Side-chain swaps in a minibinder against an elasmobranch THD domain-containing protein

The target is a protein from Elasmobranchii, the sharks and rays, that contains a TNF homology domain (THD).

Target sequence: MKYNAAGYLVIPTNGIYFIYAQVTFKCLQDCSKLVQQFFVSIFKKNNHYQDPEVLLKSYVRPQAKGDDFLKISTYQGGAFKLYADDHMYVEVPKNSRISVHEQETYFGAFLLEPSASD

Starting sequence of the 93-residue binder: GLVVGPANTLEEFERALAQAIAQADGIQVTIQFTYKGRDARGRLRLESVVIVLNPTTEEAKREFRENRAEFERQVRENARRLGIPESLVVIFN

Folding the sequences together gives this model.
Amino acid sequence: MKYNAAGYLVIPTNGIYFIYAQVTFKCLQDCSKLVQQFFVSIFKKNNHYQDPEVLLKSYVRPQAKGDDFLKISTYQGGAFKLYADDHMYVEVPKNSRISVHEQETYFGAFLLEPSASD
Amino acid sequence: GLVVGPANTLEEFERALAQAIAQADGIQVTIQFTYKGRDARGRLRLESVVIVLNPTTEEAKREFRENRAEFERQVRENARRLGIPESLVVIFN
Repeated sequence: MKYNAAGYLVIPTNGIYFIYAQVTFKCLQDCSKLVQQFFVSIFKKNNHYQDPEVLLKSYVRPQAKGDDFLKISTYQGGAFKLYADDHMYVEVPKNSRISVHEQETYFGAFLLEPSASD
Repeated sequence: GLVVGPANTLEEFERALAQAIAQADGIQVTIQFTYKGRDARGRLRLESVVIVLNPTTEEAKREFRENRAEFERQVRENARRLGIPESLVVIFN
């Protein structure tokens, strides 16, 4: 299964936002037992929507199983029209070995262009 | 290797790509999908697919050079089958 890696970001006002996340996968031992790839998805949801909507998804293949140490990061971002109370979140595979150091794994947003409350 | 099976839906296309890179020994791969809303039937609308391939060993570099054209053909054939404009599919080496 999947789980939320970084909690929620809540959009305060309507506008165009740049949404970004970096997730760092780190394995220090027994790395040959890891899944051959992992994914990072960025979703939005809102109480007014039935289902969450995926905005960005990355697939990343870690190195061959001959490595006893593996560290790999994936960064993705994009500009999206978002609405107040949109909840943004990141999903990764269940049991992912994620570095929680803030310079290595982070999730953020900033307003590019405000819009009227259309 | 980098074999991308036929796909008739966007979900099958994602799966086929994920399967291909899961078997790409010696190649560091990132695939990024960007989605912008849904179509009239409620299906996710794909805005872009960016594929970055970086073979990291001399053996992988040689094999990739030999197989790159077929991999790219398979990806673009699936995109064409799905009606995804070719300009939305970007492949870097």

The site centres on the target's strand from Glu53 to Arg61, flanked by Gln37, Gln63 and the strand residues Ile72, Tyr75 and Phe80. The binder's first strand pairs with the central stretch, and its first helix lies near the target's Gln37, Tyr59 and Arg61. All structures and outcomes here are model predictions, not experimental results. Every swap is in the binder, and each mutant is compared with the parent sequence, the best design up to that point.

1. The mutant with proline in place of Val29 is predicted to keep about the same affinity. Val29, in the first strand, pairs backbone to backbone with the target's Arg61. Proline has no amide hydrogen to donate and simply rests against that arginine, while the binder's Ala22 and Gln32 lose hydrogen bonds to the target. The contacts do not explain why this costs so little. The parent sequence stays.

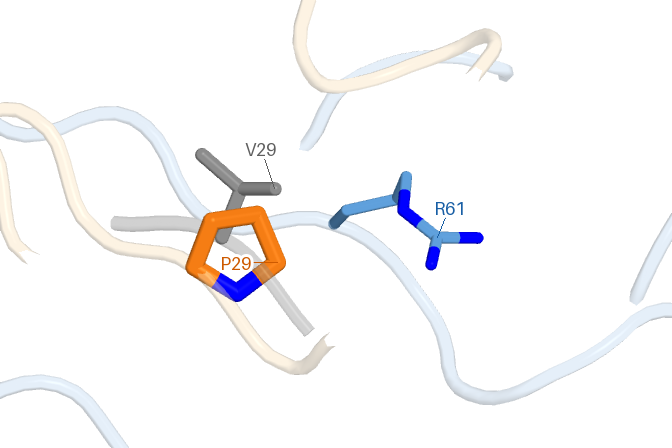
Proline in place of Val29 beside the target's Arg61, with the old side chain gray, the new one orange and target residues blue. In every panel, a dashed line is a polar contact in that particular model; a bond that most other predictions lack is treated as absent in the text.

2. If the binder acquires lysine in place of Phe33, the complex is expected to be far less stable. Phe33 pairs with the backbone of the target's Lys57 and lies against its Tyr59. The mutant adopts a different pose, in which Lys33 pairs with and touches the target's Ser73. A flexible, charged chain probably cannot stand in for the ring beside Tyr59. The swap is dropped.

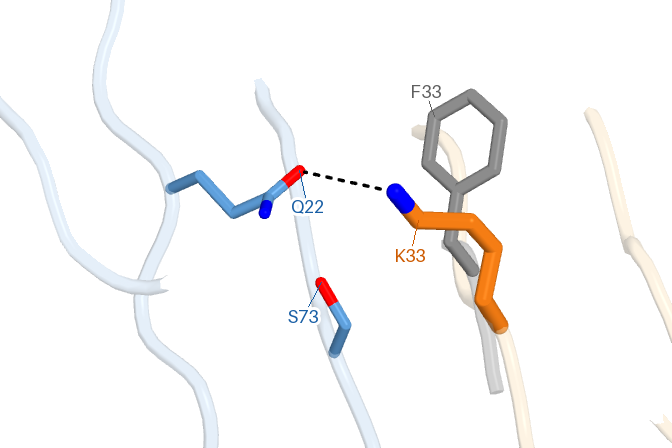
Lysine in place of Phe33, with the old binder laid onto the new pose and the target's Gln22 and Ser73 drawn.

3. Versus the parent sequence, a mutant with lysine in place of Ala18 and tryptophan in place of Tyr35 is predicted to bind far worse. In the parent, helical Ala18 contacts the target's Gln37 and Tyr59, while Tyr35 covers the target's Val54 and Leu55 and pairs with the Leu55 backbone. The mutant cannot be placed reliably on the target. Added charge or added bulk could be responsible, and neither swap is kept.

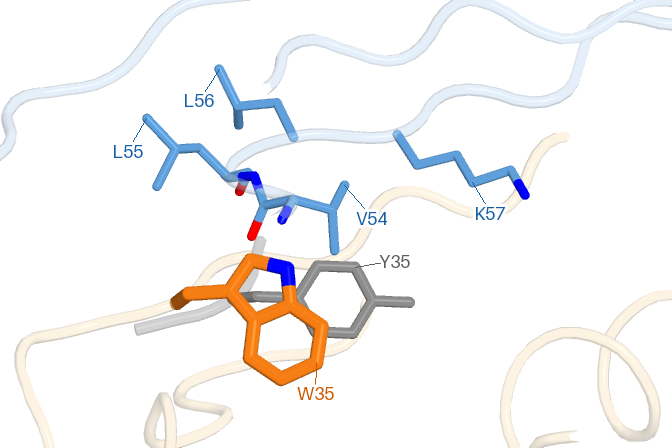
Tryptophan in place of Tyr35, laid onto the parent's pose, with the target's Val54, Leu55, Leu56 and Lys57.

4. Phenylalanine in place of Val29, with valine in place of Lys36, weakens predicted binding. Phe29 retains the backbone pairing and spreads over the target's Gln37, Tyr59, Val60 and Arg61, and Val36 touches the target's Phe80 as lysine does. However, the binder's Ile21 leaves Gln37 and its Asp25 loses a salt bridge to Arg61. The ring may displace useful contacts, though its effect is not isolated. The parent is retained.

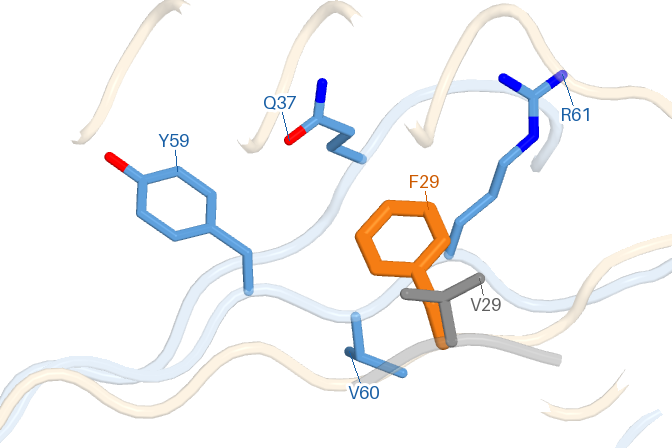
Phenylalanine in place of Val29, with the target's Gln37, Tyr59, Val60 and Arg61.

5. With glutamine in place of Ile21 and leucine in place of Tyr35, the binder ends up with far weaker modelled binding. In the parent, helical Ile21 lies against the target's Gln37 and Tyr59, and Tyr35 against its Val54 and Leu55. No dependable arrangement emerges for the mutant. Both ends of the interface change at once, so the loss cannot be assigned to either swap, and the pair is discarded.

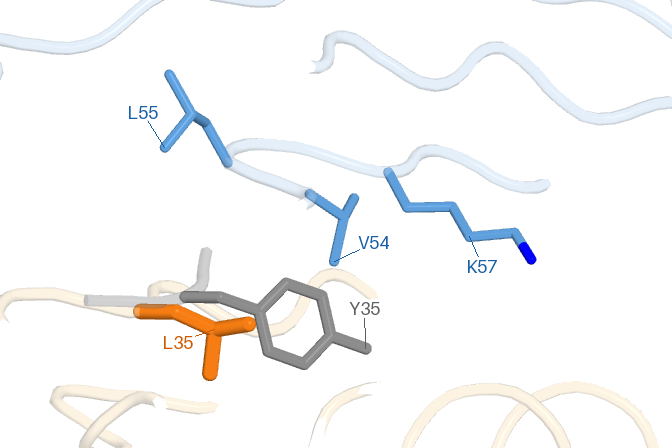
Leucine in place of Tyr35, laid onto the parent's pose, with the target's Val54, Leu55 and Lys57.

6. The mutant with isoleucine in place of Val29 and phenylalanine in place of Leu44 suffers a large loss of predicted affinity. Ile29 preserves the pairing with the target's Arg61. In the second strand, Leu44 touches the target's Glu53, and Phe44 extends to Pro52 and Val54 as well. The binder's Gln32 loses its hydrogen bond to the target's Ser58, but the contacts hardly account for so steep a fall. Neither swap carries forward.

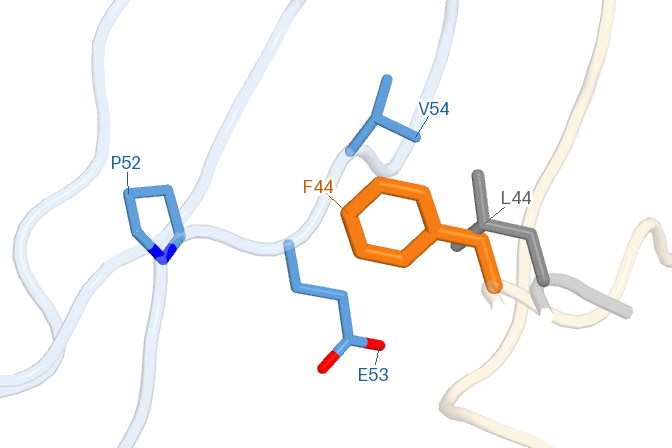
Phenylalanine in place of Leu44, with the target's Pro52, Glu53 and Val54.

7. Assuming the binder acquires glutamate in place of Tyr35, the computed complex is far less stable. The tyrosine lies over the target's Val54 and Leu55, whereas the mutant has no well-defined binding mode. This lone swap shows that the side chain matters here, presumably because a carboxylate is poorly suited to covering a nonpolar patch. Tyr35 stays.

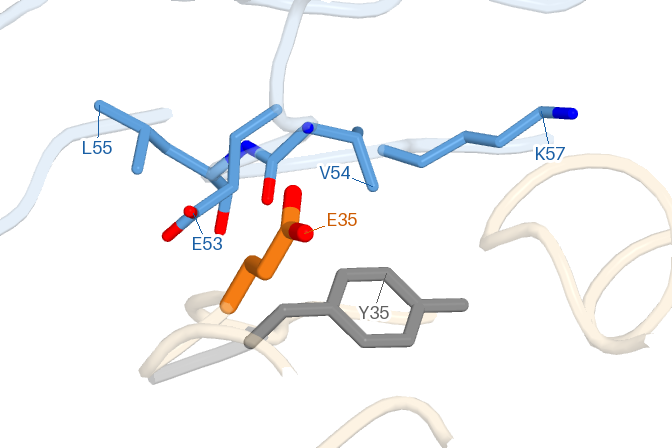
Glutamate in place of Tyr35, laid onto the parent's pose, with the target's Glu53, Val54, Leu55 and Lys57.

8. Relative to the parent, tyrosine in place of Ala24 with asparagine in place of Val29 gives far worse predicted binding. The backbone of loop residue Ala24 hydrogen-bonds to the target's Arg61, but Tyr24 only grazes the target's Gln63. Asn29 keeps the strand pairing and adds a hydrogen bond to the Arg61 backbone. Meanwhile the binder's Ala18 and Ile21 lose contacts, suggesting a less well seated helix. Both swaps are dropped.

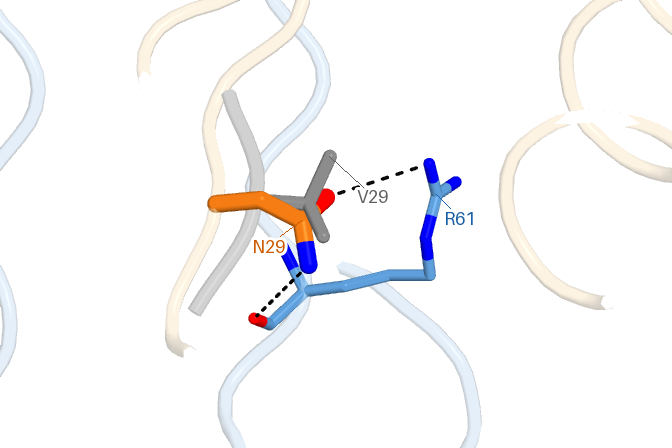
Asparagine in place of Val29, beside the target's Arg61.

9. The expected consequence of phenylalanine in place of Lys36 and glutamine in place of Thr56 is greatly weakened binding. Lys36 rests on the target's Phe80, but Phe36 finds no lasting partner, so two rings do not automatically stack. In a binder loop, Gln56 contacts the target's Gln63 more fully than threonine does. The binder's Gln32 again loses its bond to the target's Ser58. The parent is unchanged.

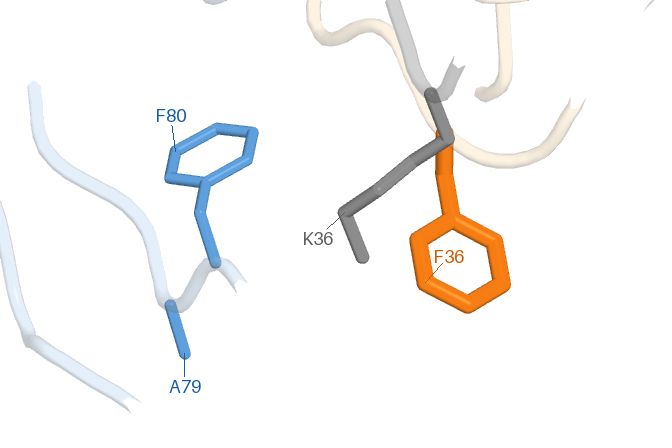
Phenylalanine in place of Lys36, with the target's Ala79 and Phe80.

10. With asparagine in place of Gln32, the binder is predicted to bind better. Gln32, midway along the first strand, hydrogen-bonds to the target's Ser58 and Tyr75 backbone. Asn32 keeps the Ser58 bond but not the other in this model, and the binder's Ala18 loses its bond to the target's Gln37. No new contact explains the gain, although a shorter amide may reach the serine with less loss of freedom. This mutant becomes the parent sequence.

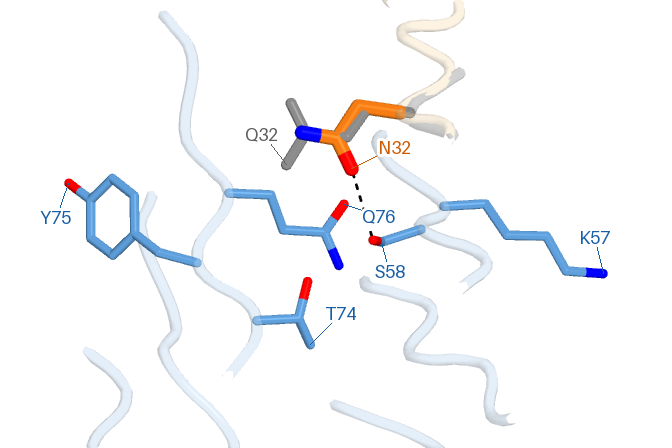
Asparagine in place of Gln32, with the target's Lys57, Ser58, Thr74, Tyr75 and Gln76.

11. The mutant with proline in place of Lys36 and arginine in place of Gly37 loses much of its predicted affinity. In this parent, Lys36 has no persistent target contact and Gly37 just brushes the target's Glu53. Pro36 scarcely reaches the target's Phe80, and Arg37 forms no stable salt bridge. Proline's rigidity or the loss of glycine's flexibility may distort the strand next to Tyr35. Neither swap is kept.

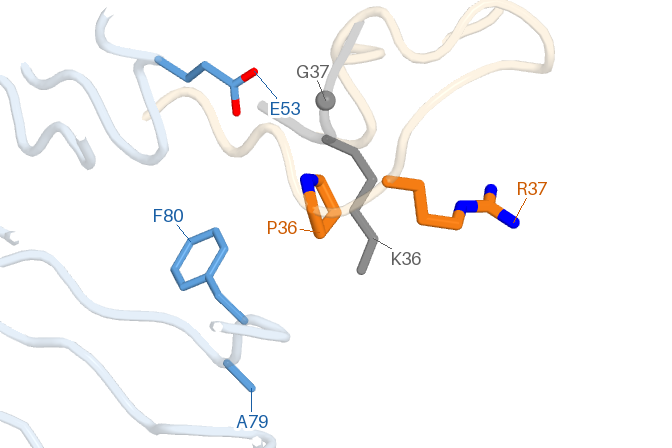
Proline in place of Lys36 and arginine in place of Gly37, with the target's Glu53, Ala79 and Phe80.

12. Should the binder acquire glutamate in place of Ile21 and serine in place of Ala22, the complex is expected to be much less stable. Both parent residues hydrogen-bond through their backbones to the target's Arg61. Glu21 forms a salt bridge with it instead and gives up isoleucine's contact with the target's Gln37, while Ser22 makes only marginal contact. The binder's Asp25 loses its own bridge, so one ion pair seems merely to replace another. The parent stands.

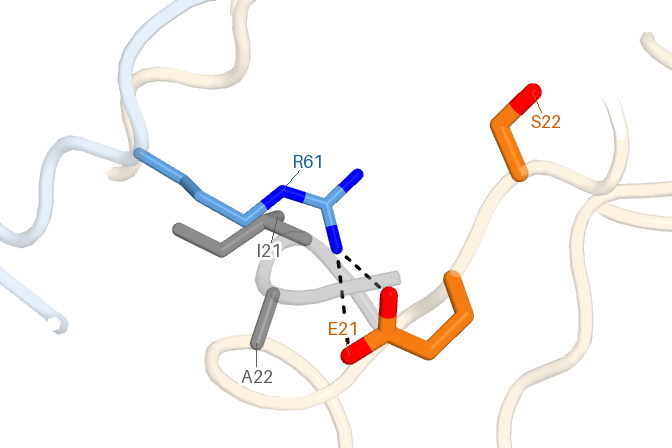
Glutamate in place of Ile21 and serine in place of Ala22 near the target's Arg61, with the old binder laid onto the new pose.

13. Compared with the parent, valine in place of Thr34 with leucine in place of Tyr35 binds worse in the model. Val34 still meets the target's Leu56 and Phe80, and Leu35 its Val54 and Leu55. The change appears farther away: the target's Arg61 loses hydrogen bonds to the backbone of binder residues 21, 22 and 24, and meets the binder's Glu14 and Ala18 instead. Leucine can evidently occupy the nonpolar patch, but the pair is not adopted.

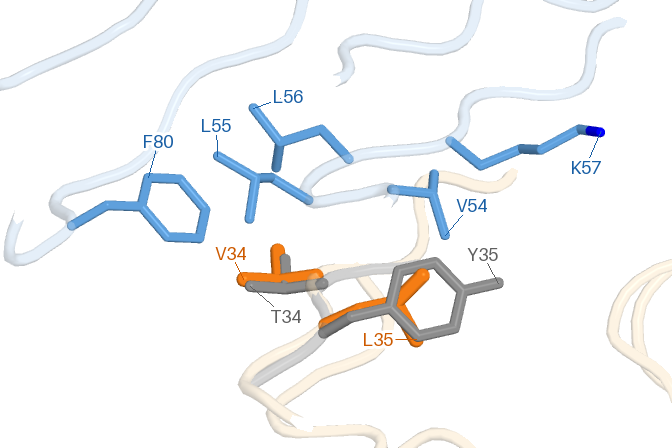
Leucine in place of Tyr35 and valine in place of Thr34, with the target's Val54, Leu55, Leu56, Lys57 and Phe80.

14. Glutamate in place of Phe33, with valine in place of Thr34, sharply weakens predicted binding. The parent's Phe33 lies against the target's Lys57 and Tyr59, and Thr34 against its Leu56 and Phe80. The mutant's position on the target is uncertain. Since Val34 is compatible with a defined complex in mutant 13, and lysine at 33 also fares badly, replacing the ring with a charge is the likelier cause. Both swaps are dropped.

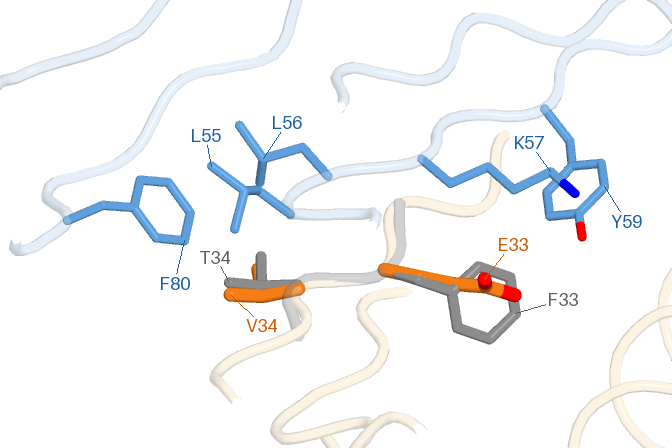
Glutamate in place of Phe33 and valine in place of Thr34, with the target's Leu55, Leu56, Lys57, Tyr59 and Phe80.

15. As for tyrosine in place of Val29 and methionine in place of Leu44, the binder ends up with weaker predicted binding. Tyr29 keeps the backbone pairing, hydrogen-bonds to the target's Gln37 and covers its Tyr59, Val60 and Arg61. Met44 touches the target's Glu53 rather than Val54. As with Phe29, the salt bridge from the binder's Asp25 to Arg61 disappears, hinting that a ring crowds this corner. The parent is retained.

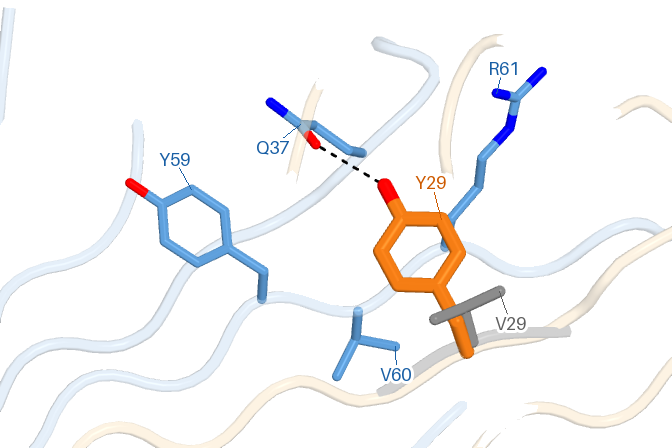
Tyrosine in place of Val29, with the target's Gln37, Tyr59, Val60 and Arg61.

16. The mutant with leucine in place of Ala18 and glutamate in place of Leu44 gains predicted affinity. Ala18 only skims the target's Gln37 and Tyr59, whereas Leu18 settles against the Tyr59 ring. Glu44 keeps leucine's contact with the target's Val54, adds a hydrogen bond to its backbone and touches Glu53, despite the like charge. Better nonpolar packing and the new polar anchor could each contribute. Both swaps enter the parent sequence.

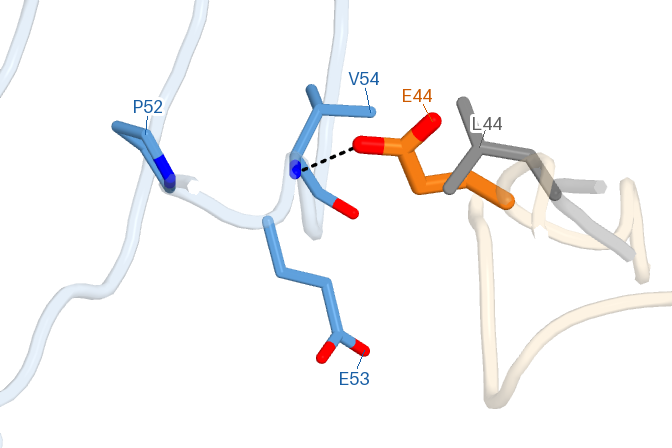
Glutamate in place of Leu44, with the target's Pro52, Glu53 and Val54.

17. If the binder takes aspartate in place of Gln28 and lysine in place of Thr30, the modelled complex is less stable. Early in the first strand, Asp28 trades glutamine's contact with the target's Ile72 for a hydrogen bond to its Gln63 backbone. Lys30 leans on the target's Val60, which threonine hardly reaches. The binder also loses the Asp25 salt bridge and the packing of Phe33 on the target's Tyr59, which may outweigh these additions. Neither swap is kept.

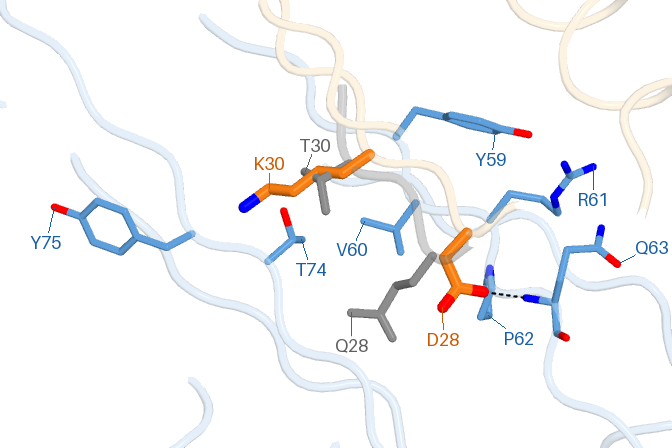
Aspartate in place of Gln28 and lysine in place of Thr30, with the target's Tyr59 to Gln63, Thr74 and Tyr75.

18. Versus the parent sequence, glutamine in place of Ile21 with alanine in place of Thr34 is predicted to bind better. In this parent, Ile21 offers only a backbone hydrogen bond to the target's Arg61. Gln21 hydrogen-bonds to the target's Gln37 and Tyr59 backbone, and lies against Tyr59 and Arg61. Ala34 largely gives up threonine's packing on the target's Leu56 and Phe80. The amide's network plausibly helps, but is not isolated, and Gln21 fares badly alongside Leu35 in mutant 5, on an earlier parent. Both swaps carry forward.

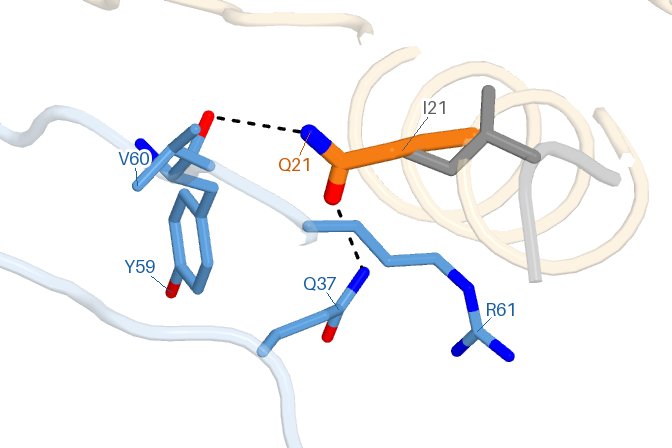
Glutamine in place of Ile21, with the target's Gln37, Tyr59, Val60 and Arg61.

19. The computed consequence of histidine in place of Ala22 and glycine in place of Asp25 is greatly weakened binding. Both positions, in the helix and the following loop, touch the target only lightly before and after. However, the backbones of the binder's Ala24 and Gly26 lose hydrogen bonds to the target's Gln63, suggesting that histidine's bulk or glycine's flexibility unsettles the loop. The parent stays.

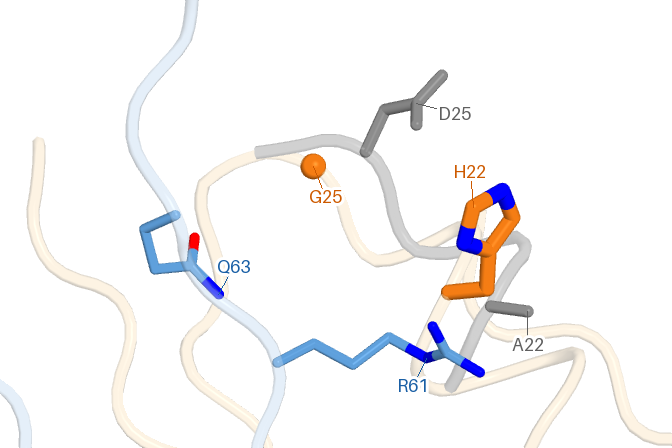
Glycine in place of Asp25 and histidine in place of Ala22, with the target's Arg61 and Gln63.

The best design overall is mutant 18, which carries Leu18, Gln21, Asn32, Ala34 and Glu44. It is predicted to bind far better than the starting design, and its interface is modelled with confidence.

Final binder sequence: GLVVGPANTLEEFERALLQAQAQADGIQVTINFAYKGRDARGRERLESVVIVLNPTTEEAKREFRENRAEFERQVRENARRLGIPESLVVIFN

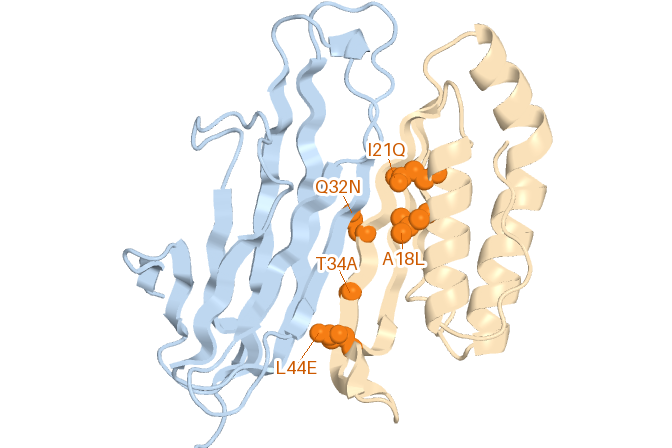
The whole final complex, with the target pale blue, the binder pale orange and side chains that differ from the start as orange spheres.

The predictions favor a strand that pairs through binder positions 29, 31, 33 and 35 with the target's Arg61, Tyr59, Lys57 and Leu55. They favor phenylalanine at 33 against the target's Tyr59, tyrosine at 35 over its Val54 and Leu55, and a short amide at 32 for its Ser58. With less certainty, because the swaps come in pairs, they favor leucine at 18 on the target's Tyr59, a neutral amide at 21 between its Gln37 and Tyr59, and glutamate at 44 for its Val54 backbone. Position 34 can be small, and the binder's loop around residues 24 to 26 is best left able to hydrogen-bond to the target's Gln63. The predictions disfavor charges at 33 and 35 and, more tentatively, rings at 29, changes at 36 and 37, and swaps that disturb that loop.